Biochemist: The target is a MoaD/ThiS family protein from the Asgard archaea, and the binder is a nanobody.

Target sequence: MKVTFSFKGSIFGQKEDLEFNFKEQTTVLEAFRLLIQEIPSLKPLIFEGENSLRSDILVMVNQTDVIAMGLLDSPLKEGQEITVLPLAHGGG

Starting nanobody: QVQLQESGGGLVQPGGSLRLSCAASGSISSLLAVGWYRQPPGKQREWVATILRSGEIYYADSVKGRFAISRDNAKNTVYLQMNDLKPEDTAVYYCNARKGYPISWGQGTQVTVSS

The predicted pose of the binder on its target:
Amino acid sequence: MKVTFSFKGSIFGQKEDLEFNFKEQTTVLEAFRLLIQEIPSLKPLIFEGENSLRSDILVMVNQTDVIAMGLLDSPLKEGQEITVLPLAHGGG
Amino acid sequence: QVQLQESGGGLVQPGGSLRLSCAASGSISSLLAVGWYRQPPGKQREWVATILRSGEIYYADSVKGRFAISRDNAKNTVYLQMNDLKPEDTAVYYCNARKGYPISWGQGTQVTVSS
């Protein structure tokens, strides 16, 4: 199944959307684990622990805030977009 | 941990306006973000708008141009001005606050748009 990552903010270093093909039943958290295997520099920007994402980012699957709703173990679906937005940034 | 209380919900006719308030028990100037969410009847809670500590603002596409988020740091309150309301805006509206874990949620305020 095809899923797109969209990073909002230069801190992530991604100028374009990233498309991945995941197995059926791949969860949001598993998708991020596979992502950081491909792009290890994202790990400290996304994860704060092995099984937890940072609280200073917004992660949307469509319109669902999966961090705020506690839905990281939810399976992804074909064609979904995962949007990542930083909530904190350095001075002005 | 900050405590949040939403207010300003009610019954309104289509095309009408409401202003929701999210009052915090402490300083909102130290929070990373305050967001508005809504849960329509029989649906899961969906994101509506977020205001960052920097003042940057983001909206869901379904409300862009009709809703306006703002904040008053002196009153420790974040607002959601809702204009041109439609029946599909009917939901319980929640605010949340992010500083770290856990994420703080309010109790919700009901908005009903009906003729």
């Amino acid at each position: 199944m095809k899923v797109t990552f969209s990073f909002k903010g230069s801190i992530f270093g991604q100028k374009e959307d990233l498309e991945f093909n995941f197995k059926e039943q791949t969860t949001v958290l598993e998708a991020f684990r596979l992502l950081i295997q491909e792009i290890p520099s994202l790990k400290p920007l996304i994860f704060e622990g092995e099984n937890s994402l940072r609280s200073d980012i917004l992660v949307m699957v469509n319109q669902t805030d999966v961090i705020a709703m506690g839905l990281l173990d939810s399976p992804l679906k074909e064609g979904q977009e995962i949007t990542v937005l930083p909530l904190a940034h350095g001075g002005g | 941990q900050v405590q949040l209380q939403e207010s300003g919900g009610g019954l309104v006719q289509p095309g009408g306006s409401l202003r929701l308030s999210c009052a915090a028990s402490g300083s909102i100037s130290s929070l990373l973000a305050v967001g508005w969410y809504r849960q329509p009847p029989g649906k899961q809670r969906e994101w509506v708008a977020t205001i960052l500590r920097s003042g940057e603002i983001y909206y869901a596409d379904s409300v862009k141009g009709r809703f306006a988020i703002s904040r008053d740091n002196a009153k420790n309150t974040v607002y959601l001005q809702m204009n041109d309301l439609k029946p599909e805006d009917t939901a319980v509206y929640y605010c949340n606050a992010r500083k770290g874990y856990p994420i703080s949620w309010g109790q919700g305020t009901q908005v009903t748009v009906s003729s």

Where do they meet?

Structural biologist: The nanobody covers target strand residues, including M60 and L85, a helical patch at I67, A68 and M69, nearby loops, and the tail around L87. Numbering is sequential along each chain, not an antibody scheme. Every structure and effect on binding here is computed, not measured.

Biochemist: What happens with L52F, in the binder's CDR2? The leucine rests against target L87.

Structural biologist: It scores far below the starting design. The nanobody can't be placed reliably, so its new contacts are unknown. An aromatic ring may be too bulky beside the tail.

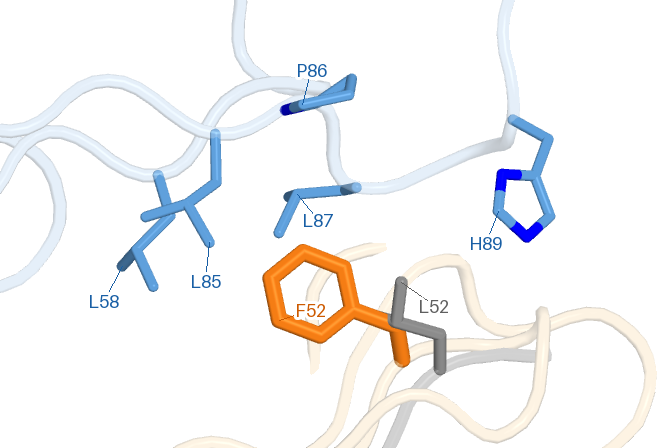
L52F near target L87 and H89, with the old side chain gray, the new one orange and target residues blue. In every panel, a dashed line is a polar contact in that particular model; the text counts only contacts that most of the models share.

Biochemist: Binder A33, in CDR1, also touches target L87. How does A33V fare?

Structural biologist: It comes out far behind in the prediction, with no dependable binding geometry. Valine's extra methyl groups probably crowd a close contact.

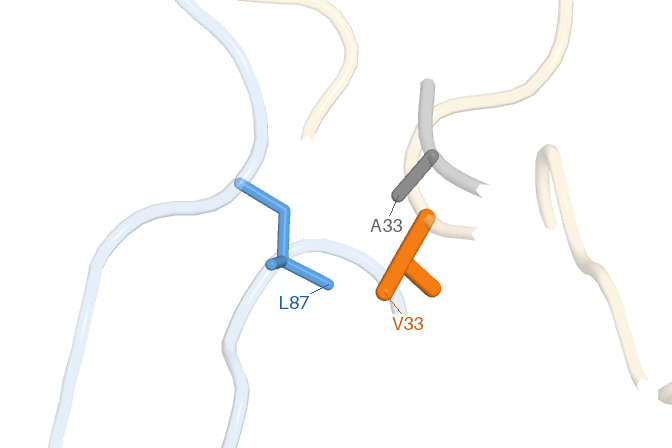
A33V beside target L87.

Biochemist: And R98L, in CDR3? The arginine forms a salt bridge with target D65, hydrogen-bonds to the I57 backbone and touches L87.

Structural biologist: That is predicted to diminish binding sharply. The complex becomes uncertain, plausibly because leucine supplies neither the charge nor the hydrogen bond donors.

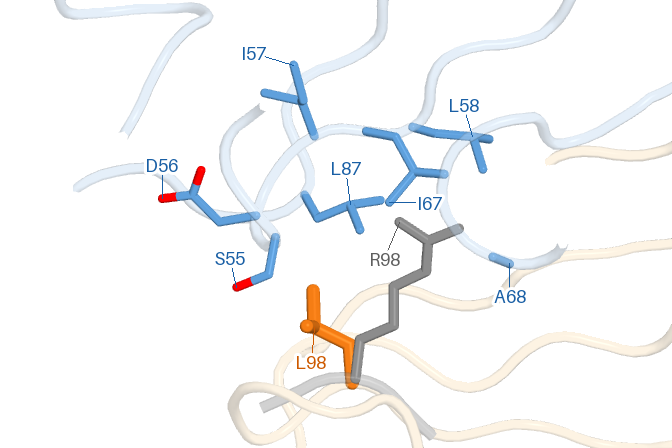
R98L laid onto the earlier design's pose, near target I57, I67 and L87.

Biochemist: What about S54L/Y101H? In CDR2, S54 hydrogen-bonds to target H89. In CDR3, Y101 contacts target E48, R54, S55 and I67 and bonds to the L53 backbone.

Structural biologist: The pair scores far below the start, and no trustworthy arrangement emerges. Leucine loses a hydroxyl and histidine has less reach, but this variant can't separate their effects.

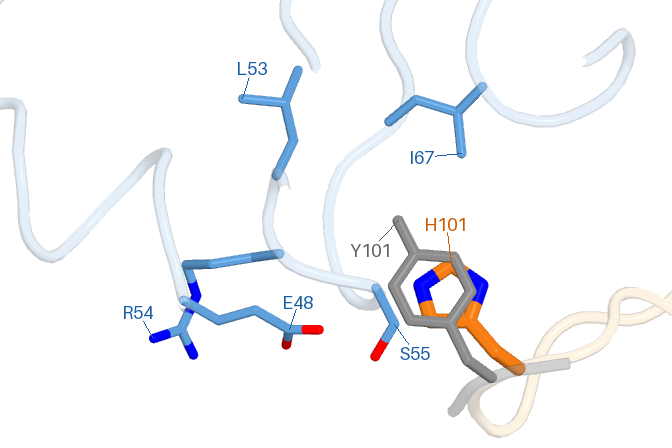
Y101H near target E48, L53, R54, S55 and I67.

Biochemist: E56D/Y101A changes that same tyrosine, plus a CDR2 glutamate that hydrogen-bonds to target H89. The result?

Structural biologist: It comes out far behind the start, without a settled placement. Removing the ring could be costly, though the shorter acid may contribute.

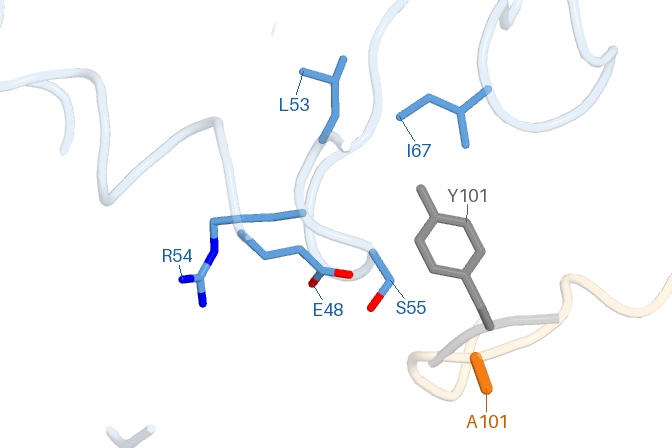
Y101A near target E48, R54, S55 and I67.

Biochemist: And Y101H/P102L? It pairs the tyrosine with its CDR3 neighbour, a proline with no lasting target contact.

Structural biologist: This variant scores above the start and becomes the current lead. H101 lies against target S55, while L102 makes no steady contact. Binder L32 gains target L87, and binder S54 loses its bond to H89. Those contacts don't readily explain the gain. Since Y101H also appears in S54L/Y101H, either S54L is harmful there or P102L helps here, or both.

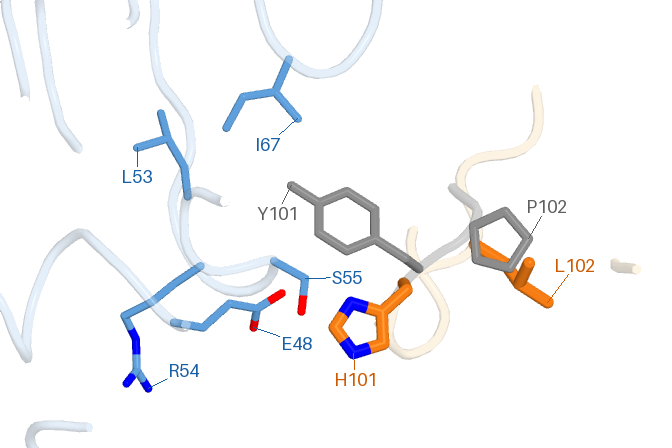
Y101H/P102L near target E48, R54, S55 and I67.

Biochemist: Building on that, what does L52Y/Y58N do? These CDR2 residues touch target L87 and L85, respectively.

Structural biologist: Predicted binding is greatly diminished, and the docking is unreliable. Another ring at 52 fits the crowding idea, but losing the ring at 58 could matter as much.

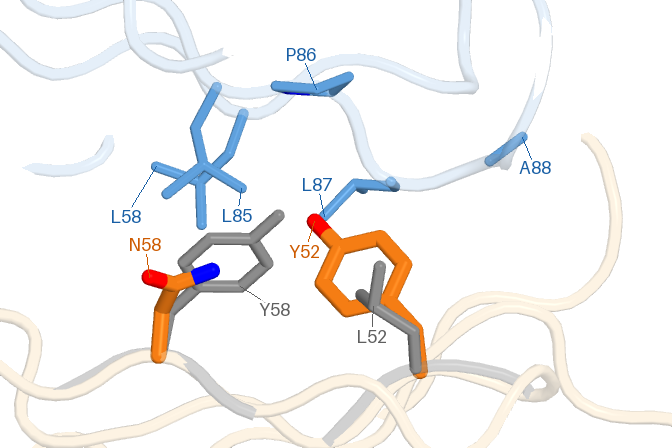
L52Y/Y58N laid onto the earlier design's pose, near target L85, P86 and L87.

Biochemist: What about Y58V alone, changing the tyrosine that meets target L85?

Structural biologist: It scores far below the current lead. Valine still reaches L85, which suggests that a small hydrophobic contact can't replace tyrosine's broad ring and hydroxyl.

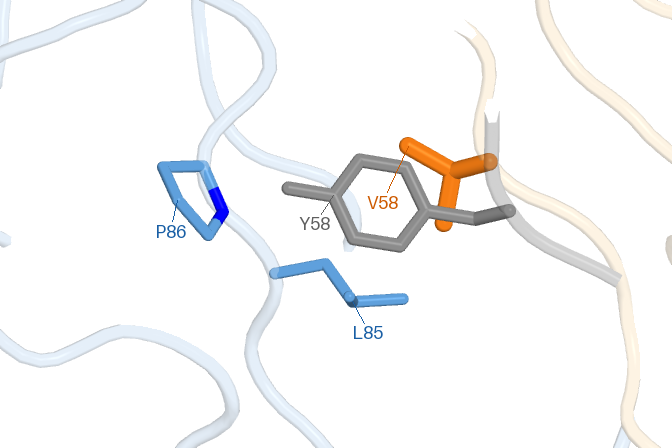
Y58V beside target L85 and P86.

Biochemist: How does L32G/E56S do? L32, in CDR1, contacts target D56 and L87, and binder E56 bonds to target H89.

Structural biologist: In the prediction it comes out far behind. G32 only grazes L87, and S56 has no persistent partner. Lost leucine packing is a plausible cause, though neither mutation is isolated.

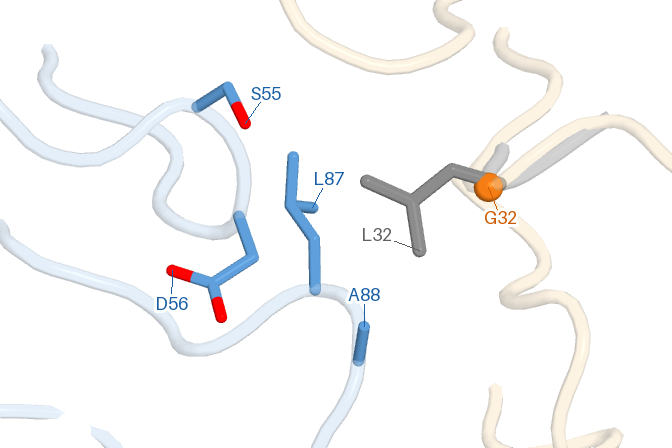
L32G near target D56 and L87.

Biochemist: And H101N, where the CDR3 histidine leans on target S55?

Structural biologist: It scores below the current lead. Asparagine merely brushes S55, so a ring probably covers this loop better than a small amide.

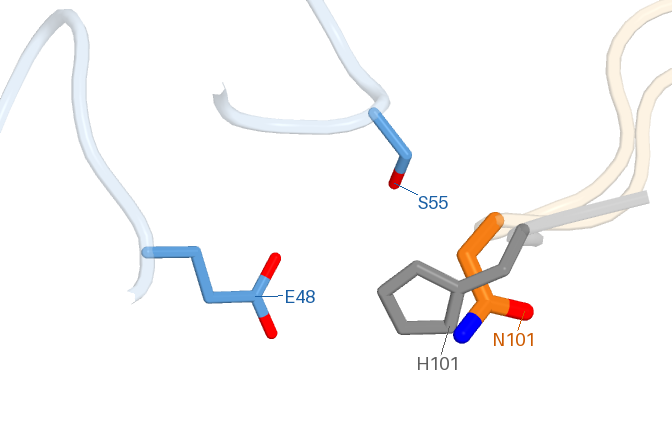
H101N beside target E48 and S55.

Biochemist: What does E56G do to the design, at the CDR2 glutamate bonded to target H89?

Structural biologist: It is predicted to boost binding greatly, and joins Y101H/P102L in the current lead. G56 has no stable contact itself, but binder Y58 now lies against target P86 and hydrogen-bonds to its backbone. Glycine may provide the room or backbone freedom for that tyrosine to settle. The glutamate's bond looks dispensable, which casts more suspicion on L32G in the earlier pair.

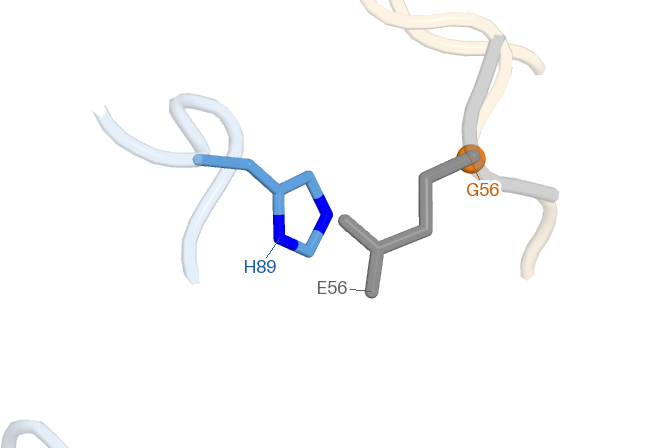
E56G beside target H89.

Biochemist: In CDR3, I103 sits against target I67 and A68. How does I103F fare?

Structural biologist: It comes out far behind the current lead. Phenylalanine keeps both contacts, but binder R98 loses its contact with I67. The larger ring may disturb the arginine's fit.

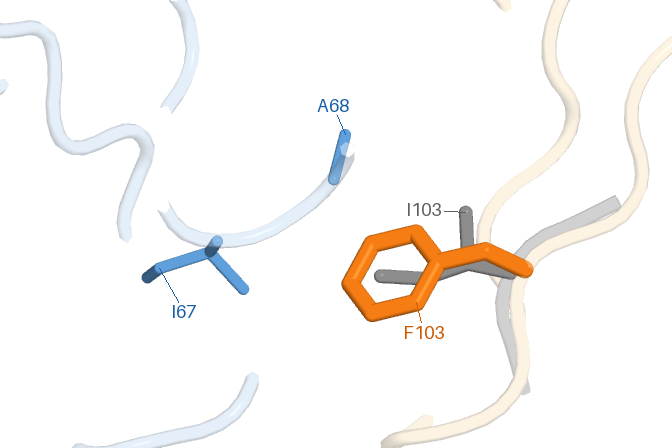
I103F beside target I67 and A68.

Biochemist: And I103L, at that same helical patch?

Structural biologist: It too scores far below, and the binding mode is unresolved. Leucine matches isoleucine in size, so the position seems to depend on isoleucine's particular branching.

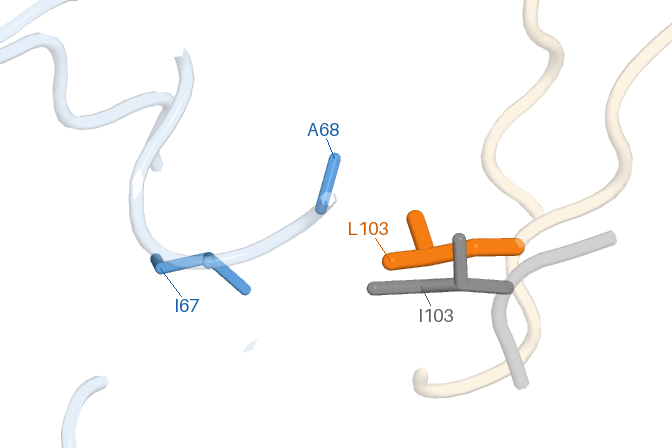
I103L beside target I67 and A68.

Biochemist: What about L52A, at the CDR2 leucine touching target L87?

Structural biologist: It comes out ahead in the prediction and is carried forward. Alanine still touches L87. Binder T50 gains target L58 and binder S54 bonds to the L87 backbone, although binder R98 loses its L87 contact. A smaller residue probably lets CDR2 approach the tail more closely, consistent with both aromatic variants.

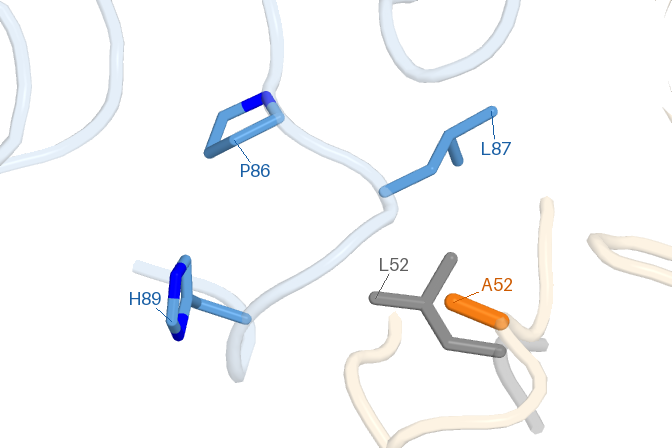
L52A near target P86, L87 and H89.

Biochemist: How about Y58K? That CDR2 tyrosine now contacts target L85, P86 and G91, and bonds to the P86 backbone.

Structural biologist: The mutation is predicted to diminish binding. Lysine only skims target K8, L85 and P86. Other contacts shift: binder L32, Y37 and W47 find new partners, but L32 and A33 lose target L87, and W47 loses L85. The tyrosine may hold the tail in place in a way a flexible, charged chain can't.

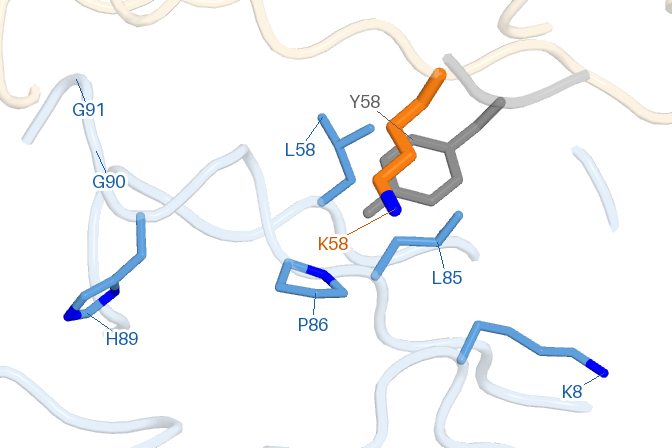
Y58K near target K8, L85, P86 and G91.

Biochemist: And L32M/S54N? In CDR1, L32 touches target D56 and L87. In CDR2, S54 rests on target H89 and bonds to the backbone of L87 and H89.

Structural biologist: It scores about level, so the current lead stays. M32 adds target A88. N54 bonds to the backbone of P86 and L87 and touches L87 and A88, while binder I103 loses target I67. Gains and losses may cancel.

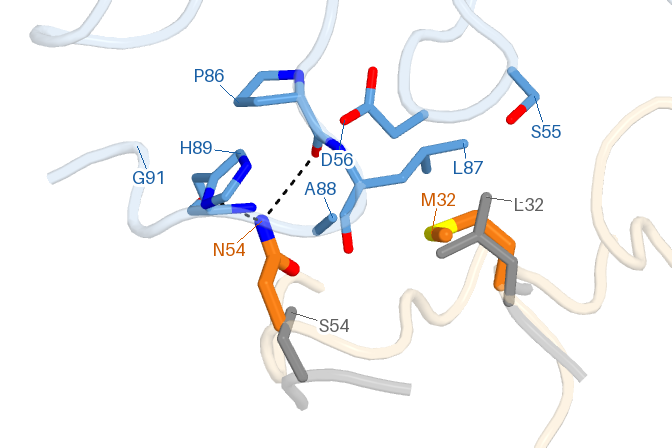
L32M/S54N near target D56, P86, L87, A88 and H89.

Biochemist: What does G100D do? This CDR3 glycine has only a glancing contact with target S55.

Structural biologist: Predicted binding is essentially unchanged, and the mutation isn't kept. Aspartate hardly meets S55 either, suggesting a position at the edge of the interface.

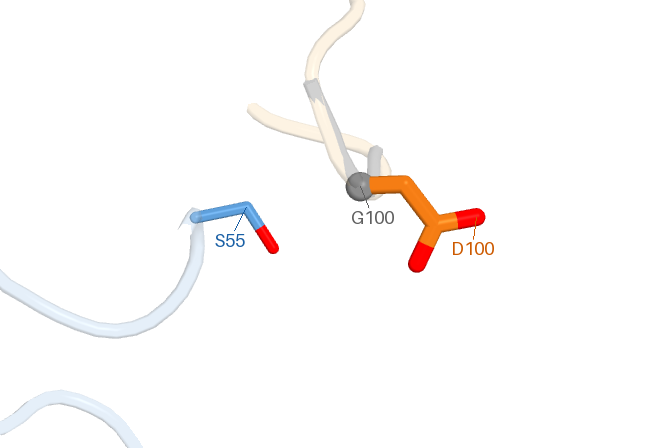
G100D beside target S55.

Biochemist: Which design is best overall?

Structural biologist: The one carrying L52A/E56G/Y101H/P102L. It scores far above the start, with a confidently predicted interface.

Final nanobody: QVQLQESGGGLVQPGGSLRLSCAASGSISSLLAVGWYRQPPGKQREWVATIARSGGIYYADSVKGRFAISRDNAKNTVYLQMNDLKPEDTAVYYCNARKGHLISWGQGTQVTVSS

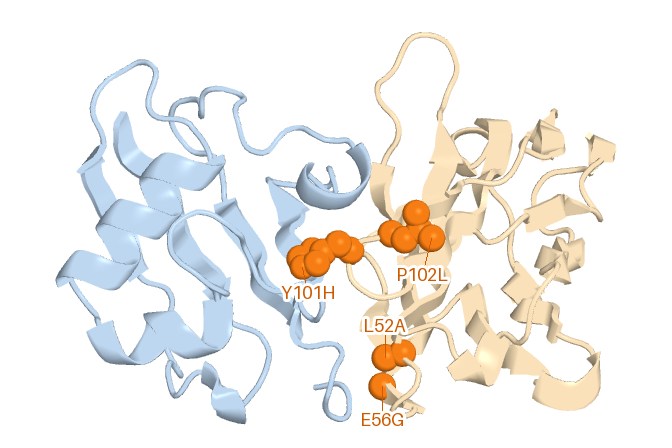
The final complex, with the target pale blue, the binder pale orange and side chains that differ from the start as orange spheres.

Biochemist: So what does this target want from a binder?

Structural biologist: Along the target's tail, the predictions favor small binder residues, alanine at 33 and 52 and glycine at 56. Around them, L32 provides hydrophobic contact, S54 bonds to the target backbone, and Y58 does both.

In CDR3, they favor arginine at 98, paired with target D65, and isoleucine at 103 against the helix. Histidine at 101, which bonds to target E48 in the final model, does better than asparagine, though its gain over tyrosine can't be separated from P102L.

The binder's framework contributes too, although no variant tests it: Y37 bonds to target D65, W47 covers M60 and L85, and R45 and W105 meet M69.

The predictions argue against added bulk at binder positions 33 and 52, leucine at 98, valine or lysine at 58, and phenylalanine or even leucine at 103.